The target is a cobalamin B12-binding domain protein from Methanohalophilus.

Target sequence: MDRLNKNKALDFENALLEFDRVHAEQILEDALSENNTFQVIDEIVSPALTRIGTAWDTGEIALSQNYMAGKIAEQLMDEILPAESPERIAYPKIAITTLGDYHMLGKKVVTSMLRTTGHSIKEYDSMNLDQLVEKLNEDGIDLLLTSTLMLNIALKIRELKKHMDKKGLKTKVIAGGAPFLFDDMLYREVGADYMARTSSDVYKLIDQYKEEVHK

Starting minibinder sequence: EEERRREEAIEQLAMMLEQLKALAEMLEEMKEAIKEFLEDDDDKGDEKQKKNLKFILEVVDEALEDLEEMIEEMEEFLEEEIEEEERRRR

Predicted structure:
């Protein structure tokens, strides 16, 4: 169990879903008066966003509720932990790319969720595979999320992994997007290390990555 | 088979685009309703409610900016895919 009251995470979730930014802010301010920022993120913000994302994935809430809740949370957390703050979580280093596919709502949601929960995430778009691999190396990226819709774009992960291997990169690749939902073996076929079925899966995969690296 | 999966992905993109446009319309209506409420002075709500609605208005403005950008990019991408498909059939 977390050190903060589970009811506070539920209260925060409900305030977000009711579009009550004033109450949501009060909950965070009260928690921050006795706890550090990362305790509040781990015990209140991350659980609430995970539950909201799951509720949307299962059809329990409307798109408008999920999107607005996410934007309210993002705005509140930008005030507490600005995007350029050195206090942001340094490990693992995370990047996201569409590999030239369109910019999807899913990419925006995942990026927002990670930033709202204290992560720094870099977006790599408008570049070819050689440029992408160079950025991965220069920035020391540990986890690369891929968000794709078109099968021909998703298959580019195979060539990406070849370029990464040639450079000796140890970056792990998370395969995400519709092609991977339609064929649950595809991520292995293209050489990705993990597959995300939903945007909320990303938190579980970060935890899994940390455990596998510490072995 | 690959061509069929491509057509299905384009259909999913088109459906998602329509959902984003509907969301943007809903947010525009919410924005106008909030503005009207805030312009009607003093006796329509307590100070906490008015403070909250002003914050929500800012969130809605930011959300609409993000949605407009996404919609534009998806429309451009979808249009390019349709034109390429028509070119290939010729």
């Amino acid at each position: 169990m977390d050190r903060l009251n589970k009811n506070k995470a539920l209260d925060f979730e409900n305030a977000l879903l009711e579009f009550d930014r004033v109450h949501a802010e009060q909950i965070l301010e009260d928690a921050l008066s006795e706890n550090n920022t990362f305790q509040v993120i781990d015990e209140i913000v991350s659980p609430a966003l995970t539950r909201i994302g799951t509720a949307w994935d299962t059809g329990e809430i409307a798109l408008s509720q999920n999107y607005m809740a996410g934007k309210i949370a993002e705005q509140l957390m930008d005030e507490i932990l600005p995007a350029e703050s050195p206090e942001r979580i340094a490990y693992p280093k995370i990047a996201i790319t569409t590999l030239g596919d369109y910019h999807m709502l899913g990419k925006k949601v995942v990026t927002s969720m990670l930033r709202t929960t204290g992560h720094s995430i870099k977006e790599y778009d408008s570049m070819n595979l050689d440029q992408l691999v160079e950025k991965l190396n220069e920035d020391g990226i540990d986890l690369l999320l891929t968000s794709t819709l078109m099968l021909n774009i998703a298959l580019k992960i195979r060539e990406l992994k070849k370029h990464m291997d040639k450079k000796g990169l140890k970056t792990k690749v998370i395969a995400g997007g519709a092609p991977f939902l339609f064929d649950d073996m595809l991520y292995r076929e293209v050489g990705a290390d993990y597959m995300a079925r939903t945007s909320s899966d990303v938190y579980k995969l970060i935890d899994q990555y940390k455990e596998e690296v510490h072995k | 088979e690959e061509e069929r999966r491509r057509e299905e992905a384009i259909e999913q993109l088109a459906m998602m685009l329509e959902q984003l446009k509907a969301l943007a319309e809903m947010l525009e209506e919410m924005k106008e309703a909030i503005k009207e409420f805030l312009e009607d002075d003093d006796d329509k709500g307590d100070e906490k409610q008015k403070k909250n609605l002003k914050f929500i208005l800012e969130v809605v403005d930011e959300a609409l900016e993000d949605l407009e950008e996404m919609i534009e990019e998806m429309e451009e991408f979808l249009e390019e895919e349709i034109e390429e498909e028509e070119r290939r059939r010729r």

All structures and effects on binding described here were computed, and none was measured in an experiment.

The first candidate carried E8F, in the binder's first helix, where E8 had no steady contact with the target. The modelled interface improved, and this became the working design. F8 packed against target F182, so the gain probably came from replacing an unengaged charge with a ring that could cover a hydrophobic surface.

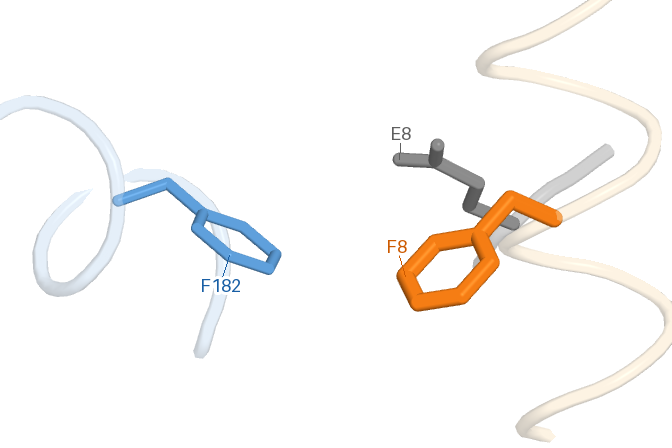
E8F beside target F182, with the old side chain in gray, the new one in orange and the target in blue. Each close-up shows one of several predicted models, with close polar atoms joined by dashes; some don't hold up in repeat predictions, and the text doesn't count them.

E68K reversed a charge on the binder's second helix, at a residue with no lasting target contact. The score was essentially unchanged, and E68 stayed. The lysine found no partner either. Although binder E73 and F77 picked up packing elsewhere, position 68 appeared to lie outside the interface.

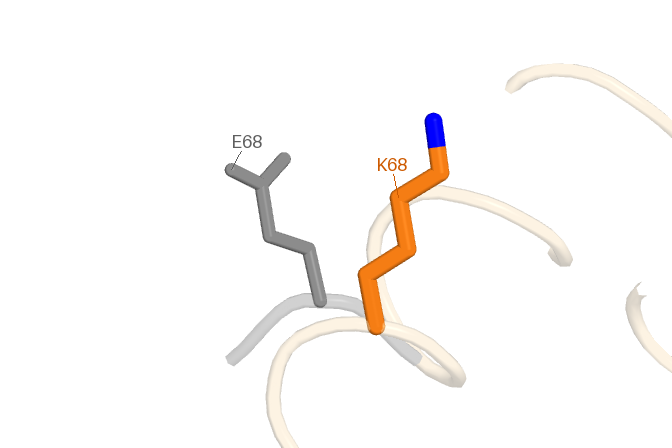
E68K, with no target residue near enough to be drawn.

Farther along that helix, E81Y replaced a glutamate that only grazed target M150. The modelled interface neither improved nor deteriorated, so the mutation was dropped. Y81 made no steady contact, suggesting that an aromatic ring offers little without a surface to rest on.

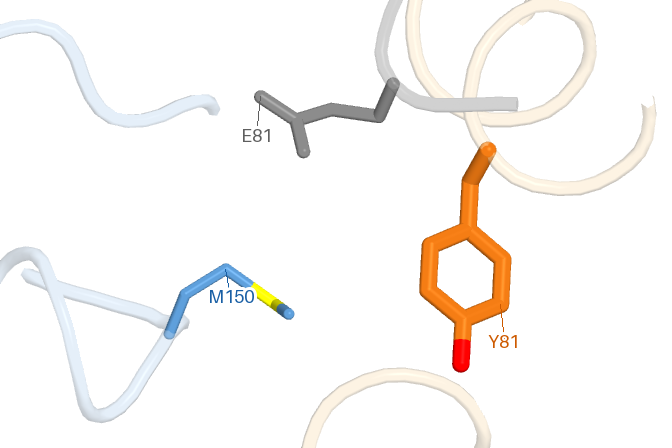
E81Y near target M150.

F55T altered a second-helix residue that lay against target R21 and V22. This candidate was inferior by the score and was discarded. T55 reached only R21, and binder F77 lost target M150. Threonine is short, branches close to the backbone and suits helices poorly, any of which may have contributed.

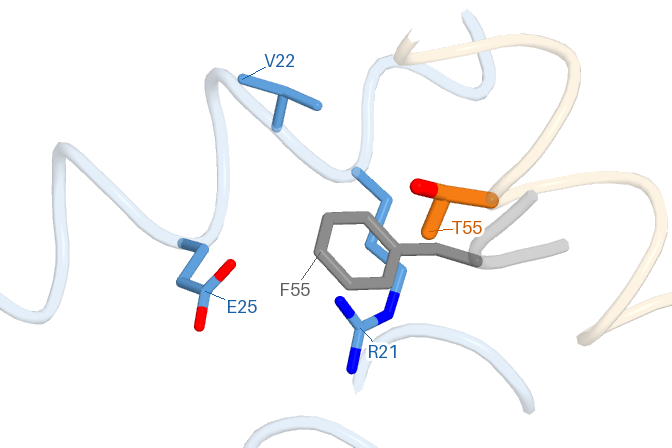
F55T with target R21, V22 and E25.

Next came L23A+E73Y+M74W. On the first helix, L23 had packed against target L63, S64 and Y67; on the second, E73 had touched target H103 and M74 target Y102. The modelled interface improved greatly, and all three mutations entered the working design.

A23 retained L63 and S64, while Y73 lay against Y102 and H103. W74 packed on H103, M104 and L149 and hydrogen-bonded to the H103 backbone. Binder Q19 also gained a hydrogen bond to target W56. Plausibly the aromatics covered the target loop more fully while alanine let the first helix settle closer, but no mutation could be credited individually.

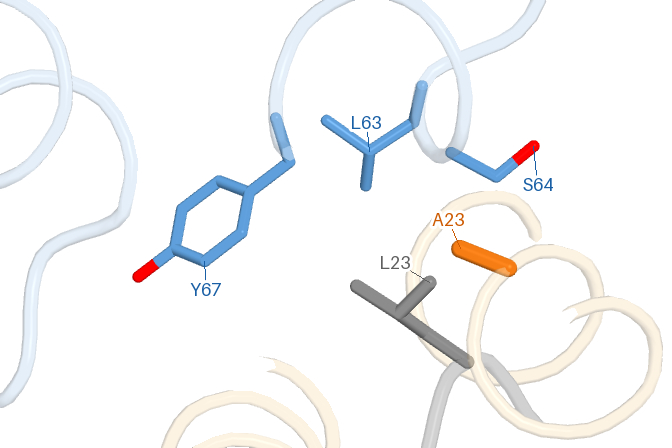
L23A with target L63, S64 and Y67.

M70E put a charge in place of a second-helix methionine nestled against target H103, L105 and K108. By the score it was far inferior, and M70 was kept. E70 packed only on L105 and hydrogen-bonded to its backbone, while binder Q19 lost its bond to target W56. The new bond probably could not repay the cost of partly burying a carboxylate where a nonpolar chain had fitted.

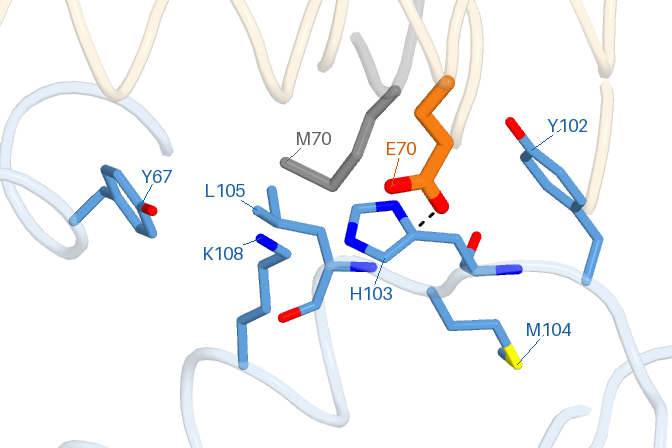
M70E among target Y67, Y102, H103, M104, L105 and K108.

In A9E, the residue replaced was a first-helix alanine touching target L149 and M150. The candidate scored about level with the working design and was not adopted. E9 kept M150 and traded L149 for a hydrogen bond to the backbone of target L151, so gain and loss may have cancelled.

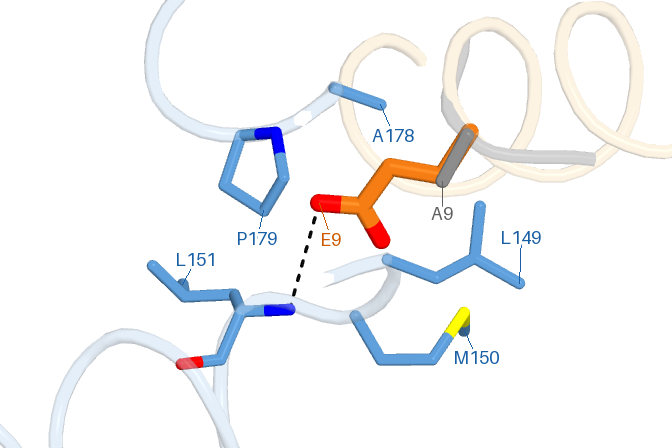
A9E with target L149, M150, L151, A178 and P179.

R6Y+E62R+E69R changed both helices. Binder R6 had brushed target M150, E62 had brushed target K71 and Q75, and E69 had packed on target H103. The modelled interface deteriorated sharply, and the set was rejected. Neither Y6 nor R62 held a steady contact, and R69 sat near the positive charge of target K108. Repulsion was a plausible contributor, though its share could not be separated from the other changes.

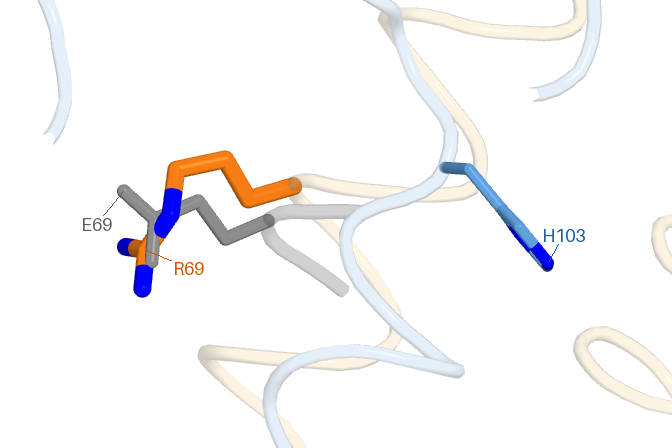
E69R beside target H103.

L67V shortened a second-helix leucine that made only glancing contact with target L63. The result was inferior by the score, so the leucine remained. V67 had no steady target contact, and binder A63 lost target K71. Such small changes did not clearly explain the decline; valine may have supported the helix, or its packing within the binder, less well.

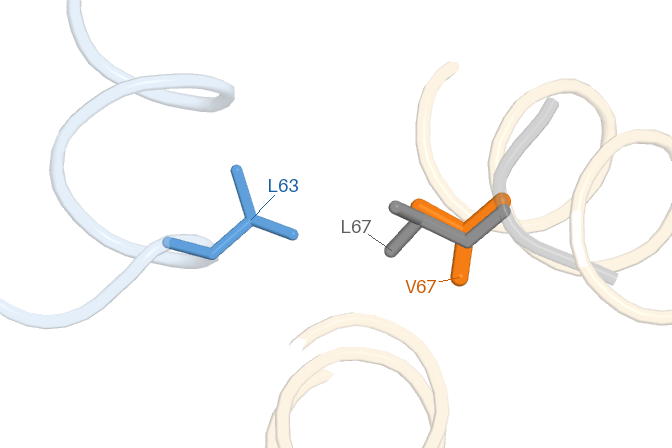
L67V near target L63.

E69D kept the negative charge but trimmed a carbon from the binder residue resting on target H103. The modelled interface deteriorated, and E69 was retained. D69 no longer touched the target steadily, which suggested that this position needed reach as well as a suitable charge.

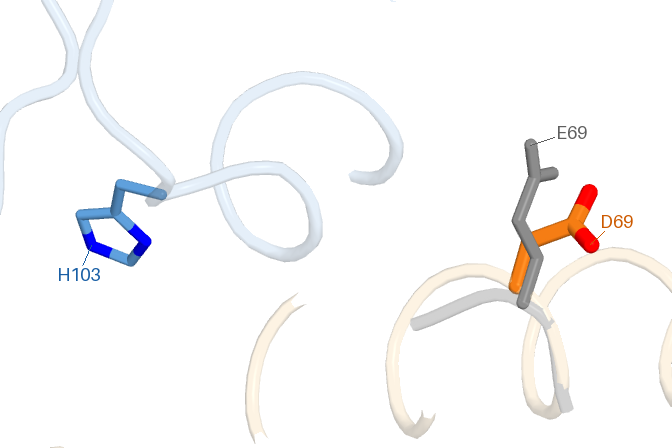
E69D beside target H103.

V59I added a carbon to a second-helix valine that packed against target M68 and K71. This candidate proved superior by the score and became the working design. I59 kept those contacts and extended to target I72 and Q75, while binder K51 regained packing on target V22. The extra carbon seemed to fill spare room without altering the residue's hydrophobic character.

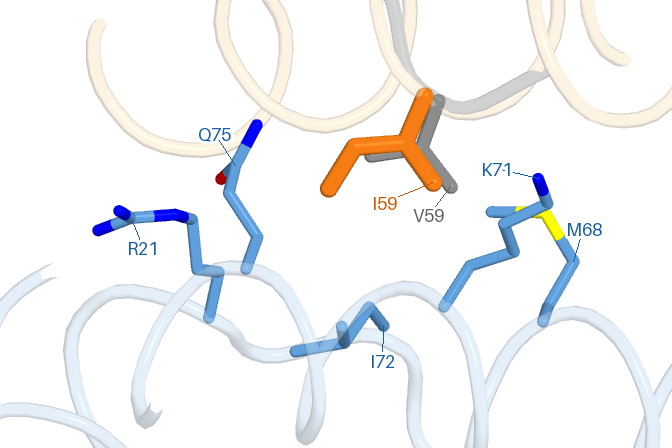
V59I with target R21, M68, K71, I72 and Q75.

Q19F exchanged the first-helix glutamine that hydrogen-bonded to target W56 and packed on target L63. A steep deterioration of the modelled interface followed, and Q19 stayed. F19 of the binder lacked the hydrogen bond and scarcely reached L63, and binder F8 and L20 also lost contacts. Despite its hydrophobic neighbors, this site apparently favored a flexible polar partner over a rigid ring.

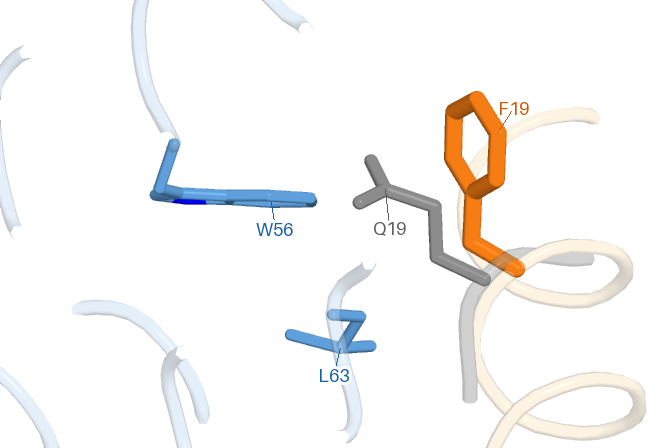
Q19F with target W56 and L63.

Another candidate combined R5E+A63V+L67V. Binder R5, on the first helix, had packed on target L151, F182 and D183 and formed a salt bridge with D183. Binder A63 had touched target Y67, and L67 had grazed target L63. The combination was inferior by the score and was set aside.

E5 kept L151 and F182 but lost D183, as expected of two acids. V63 spread onto target M68 and K71, while binder I59 lost K71, and V67 again had no steady contact. The broken salt bridge may have mattered, but L67V had already been unfavorable alone.

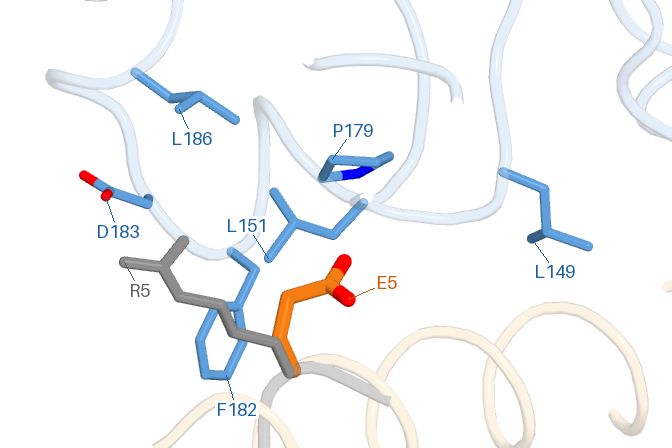
R5E with target L149, L151, P179, F182, D183 and L186.

F55Q returned to binder position 55, where the phenylalanine by then rested only on target R21. The score hardly moved, and the working design kept F55. Q55 also packed on R21, so a ring appeared dispensable here. Glutamine is longer and more helix-friendly than threonine, which might explain their different outcomes, although they were tried in different working designs.

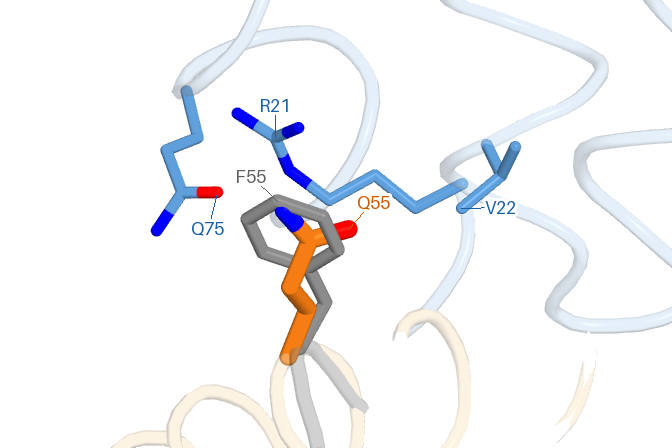
F55Q with target R21, V22 and Q75.

A63M enlarged the second-helix alanine facing target Y67. The modelled interface deteriorated badly, and the mutation was discarded. M63 touched target Y67, M68 and K71, but binder L27 lost target S64 and M68, and binder K51 lost target V22. The longer chain probably wedged into a spot that was already full, gaining contacts at its neighbors' expense.

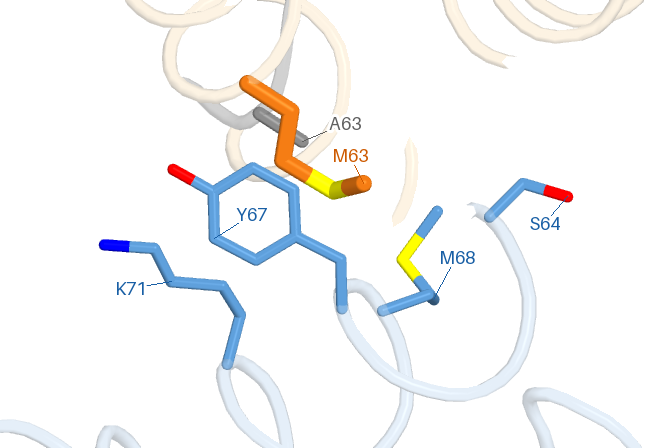
A63M with target S64, Y67, M68 and K71.

With A23Y, a large ring replaced the first-helix alanine that sat against target L63 and S64. This was far inferior by the score, and A23 remained. The prediction gave no reliable placement of the binder, so new contacts could not be assigned. Crowding was a reasonable guess, since the site had accommodated leucine and alanine, both smaller than tyrosine.

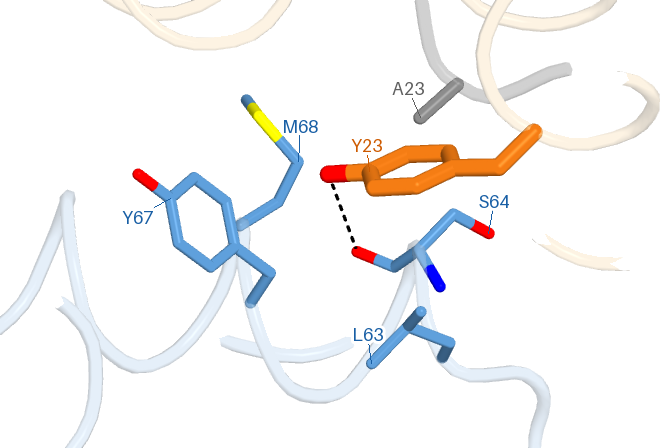
A23Y with target L63, S64, Y67 and M68.

A9K revisited the binder alanine that was now packing on target L149. The modelled interface deteriorated severely, so A9 was kept. K9 made no steady contact, binder R5 lost packing on target F182 and D183, and binder F8 lost target A178. Size alone seemed an incomplete explanation, because glutamate had been tolerated earlier. Unlike glutamate, lysine found no backbone partner to offset placing a charge by this nonpolar patch.

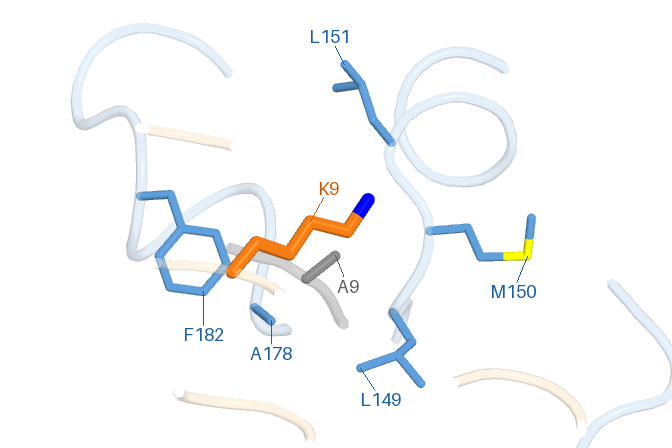
A9K with target L149, M150, L151, A178 and F182.

R5W+N52S+F55I replaced the binder arginine paired with target D183, the phenylalanine on target R21, and a second-helix asparagine. That asparagine, N52, had hydrogen-bonded to the backbone of target F19, R21 and V22 and packed on D20 and V22. The candidate was inferior by the score and was not carried forward.

W5 added packing on target P179 and L186 but gave up the salt bridge. S52 only skimmed R21 and V22, and I55 touched R21 and target Q75. The lost polar anchors probably outweighed the added packing, although the mutations were not tested separately.

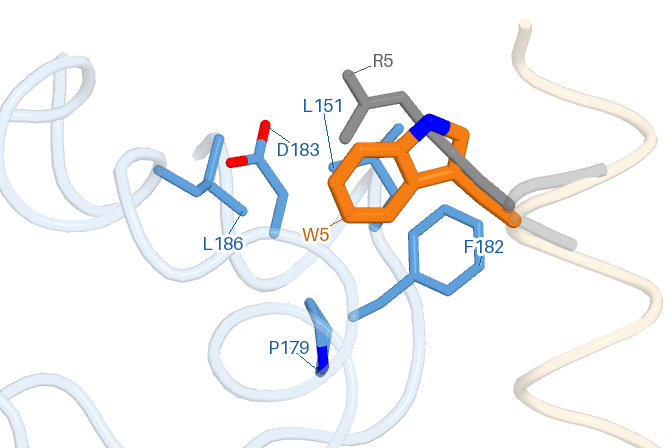
R5W with target L151, P179, F182, D183 and L186.

The best design overall carried E8F+L23A+V59I+E73Y+M74W. It was far superior to the start by the score, and its interface was predicted with confidence.

Final sequence: EEERRREFAIEQLAMMLEQLKAAAEMLEEMKEAIKEFLEDDDDKGDEKQKKNLKFILEIVDEALEDLEEMIEYWEEFLEEEIEEEERRRR

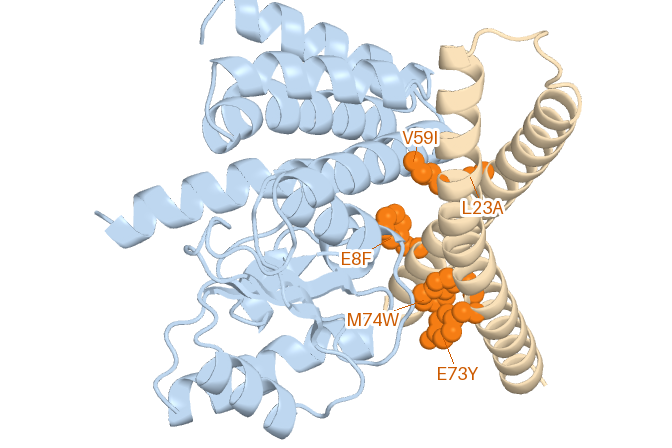
The final complex, with the target in pale blue, the binder in pale orange and the side chains that differ from the start as orange spheres.

Against this target, the predictions favored hydrophobic side chains sized to the available room: an aromatic at binder position 8 for target A178, L181 and F182, isoleucine at 59 for target M68, K71, I72 and Q75, and methionine at 70 for target H103, L105 and K108. Binder Y73 and W74, along the target's Y102 to M104 loop, were favored as a set with A23. Small residues suited binder positions 23 and 63, which faced the target helix bearing S64 and Y67.

The predictions also favored keeping polar partners, namely binder Q19 for target W56 and the full-length E69 for target H103. Evidence from combined mutations alone pointed the same way for binder R5 with target D183 and binder N52 with the backbone of target F19, R21 and V22.

The changes to avoid, by predicted binding, were bulk at binder positions 23 and 63, a ring at 19, an acid at 70, lysine at 9, threonine at 55, valine at 67 and a shorter acid at 69. Mutations at 68 and 81, which barely engaged the target if at all, offered no predicted benefit.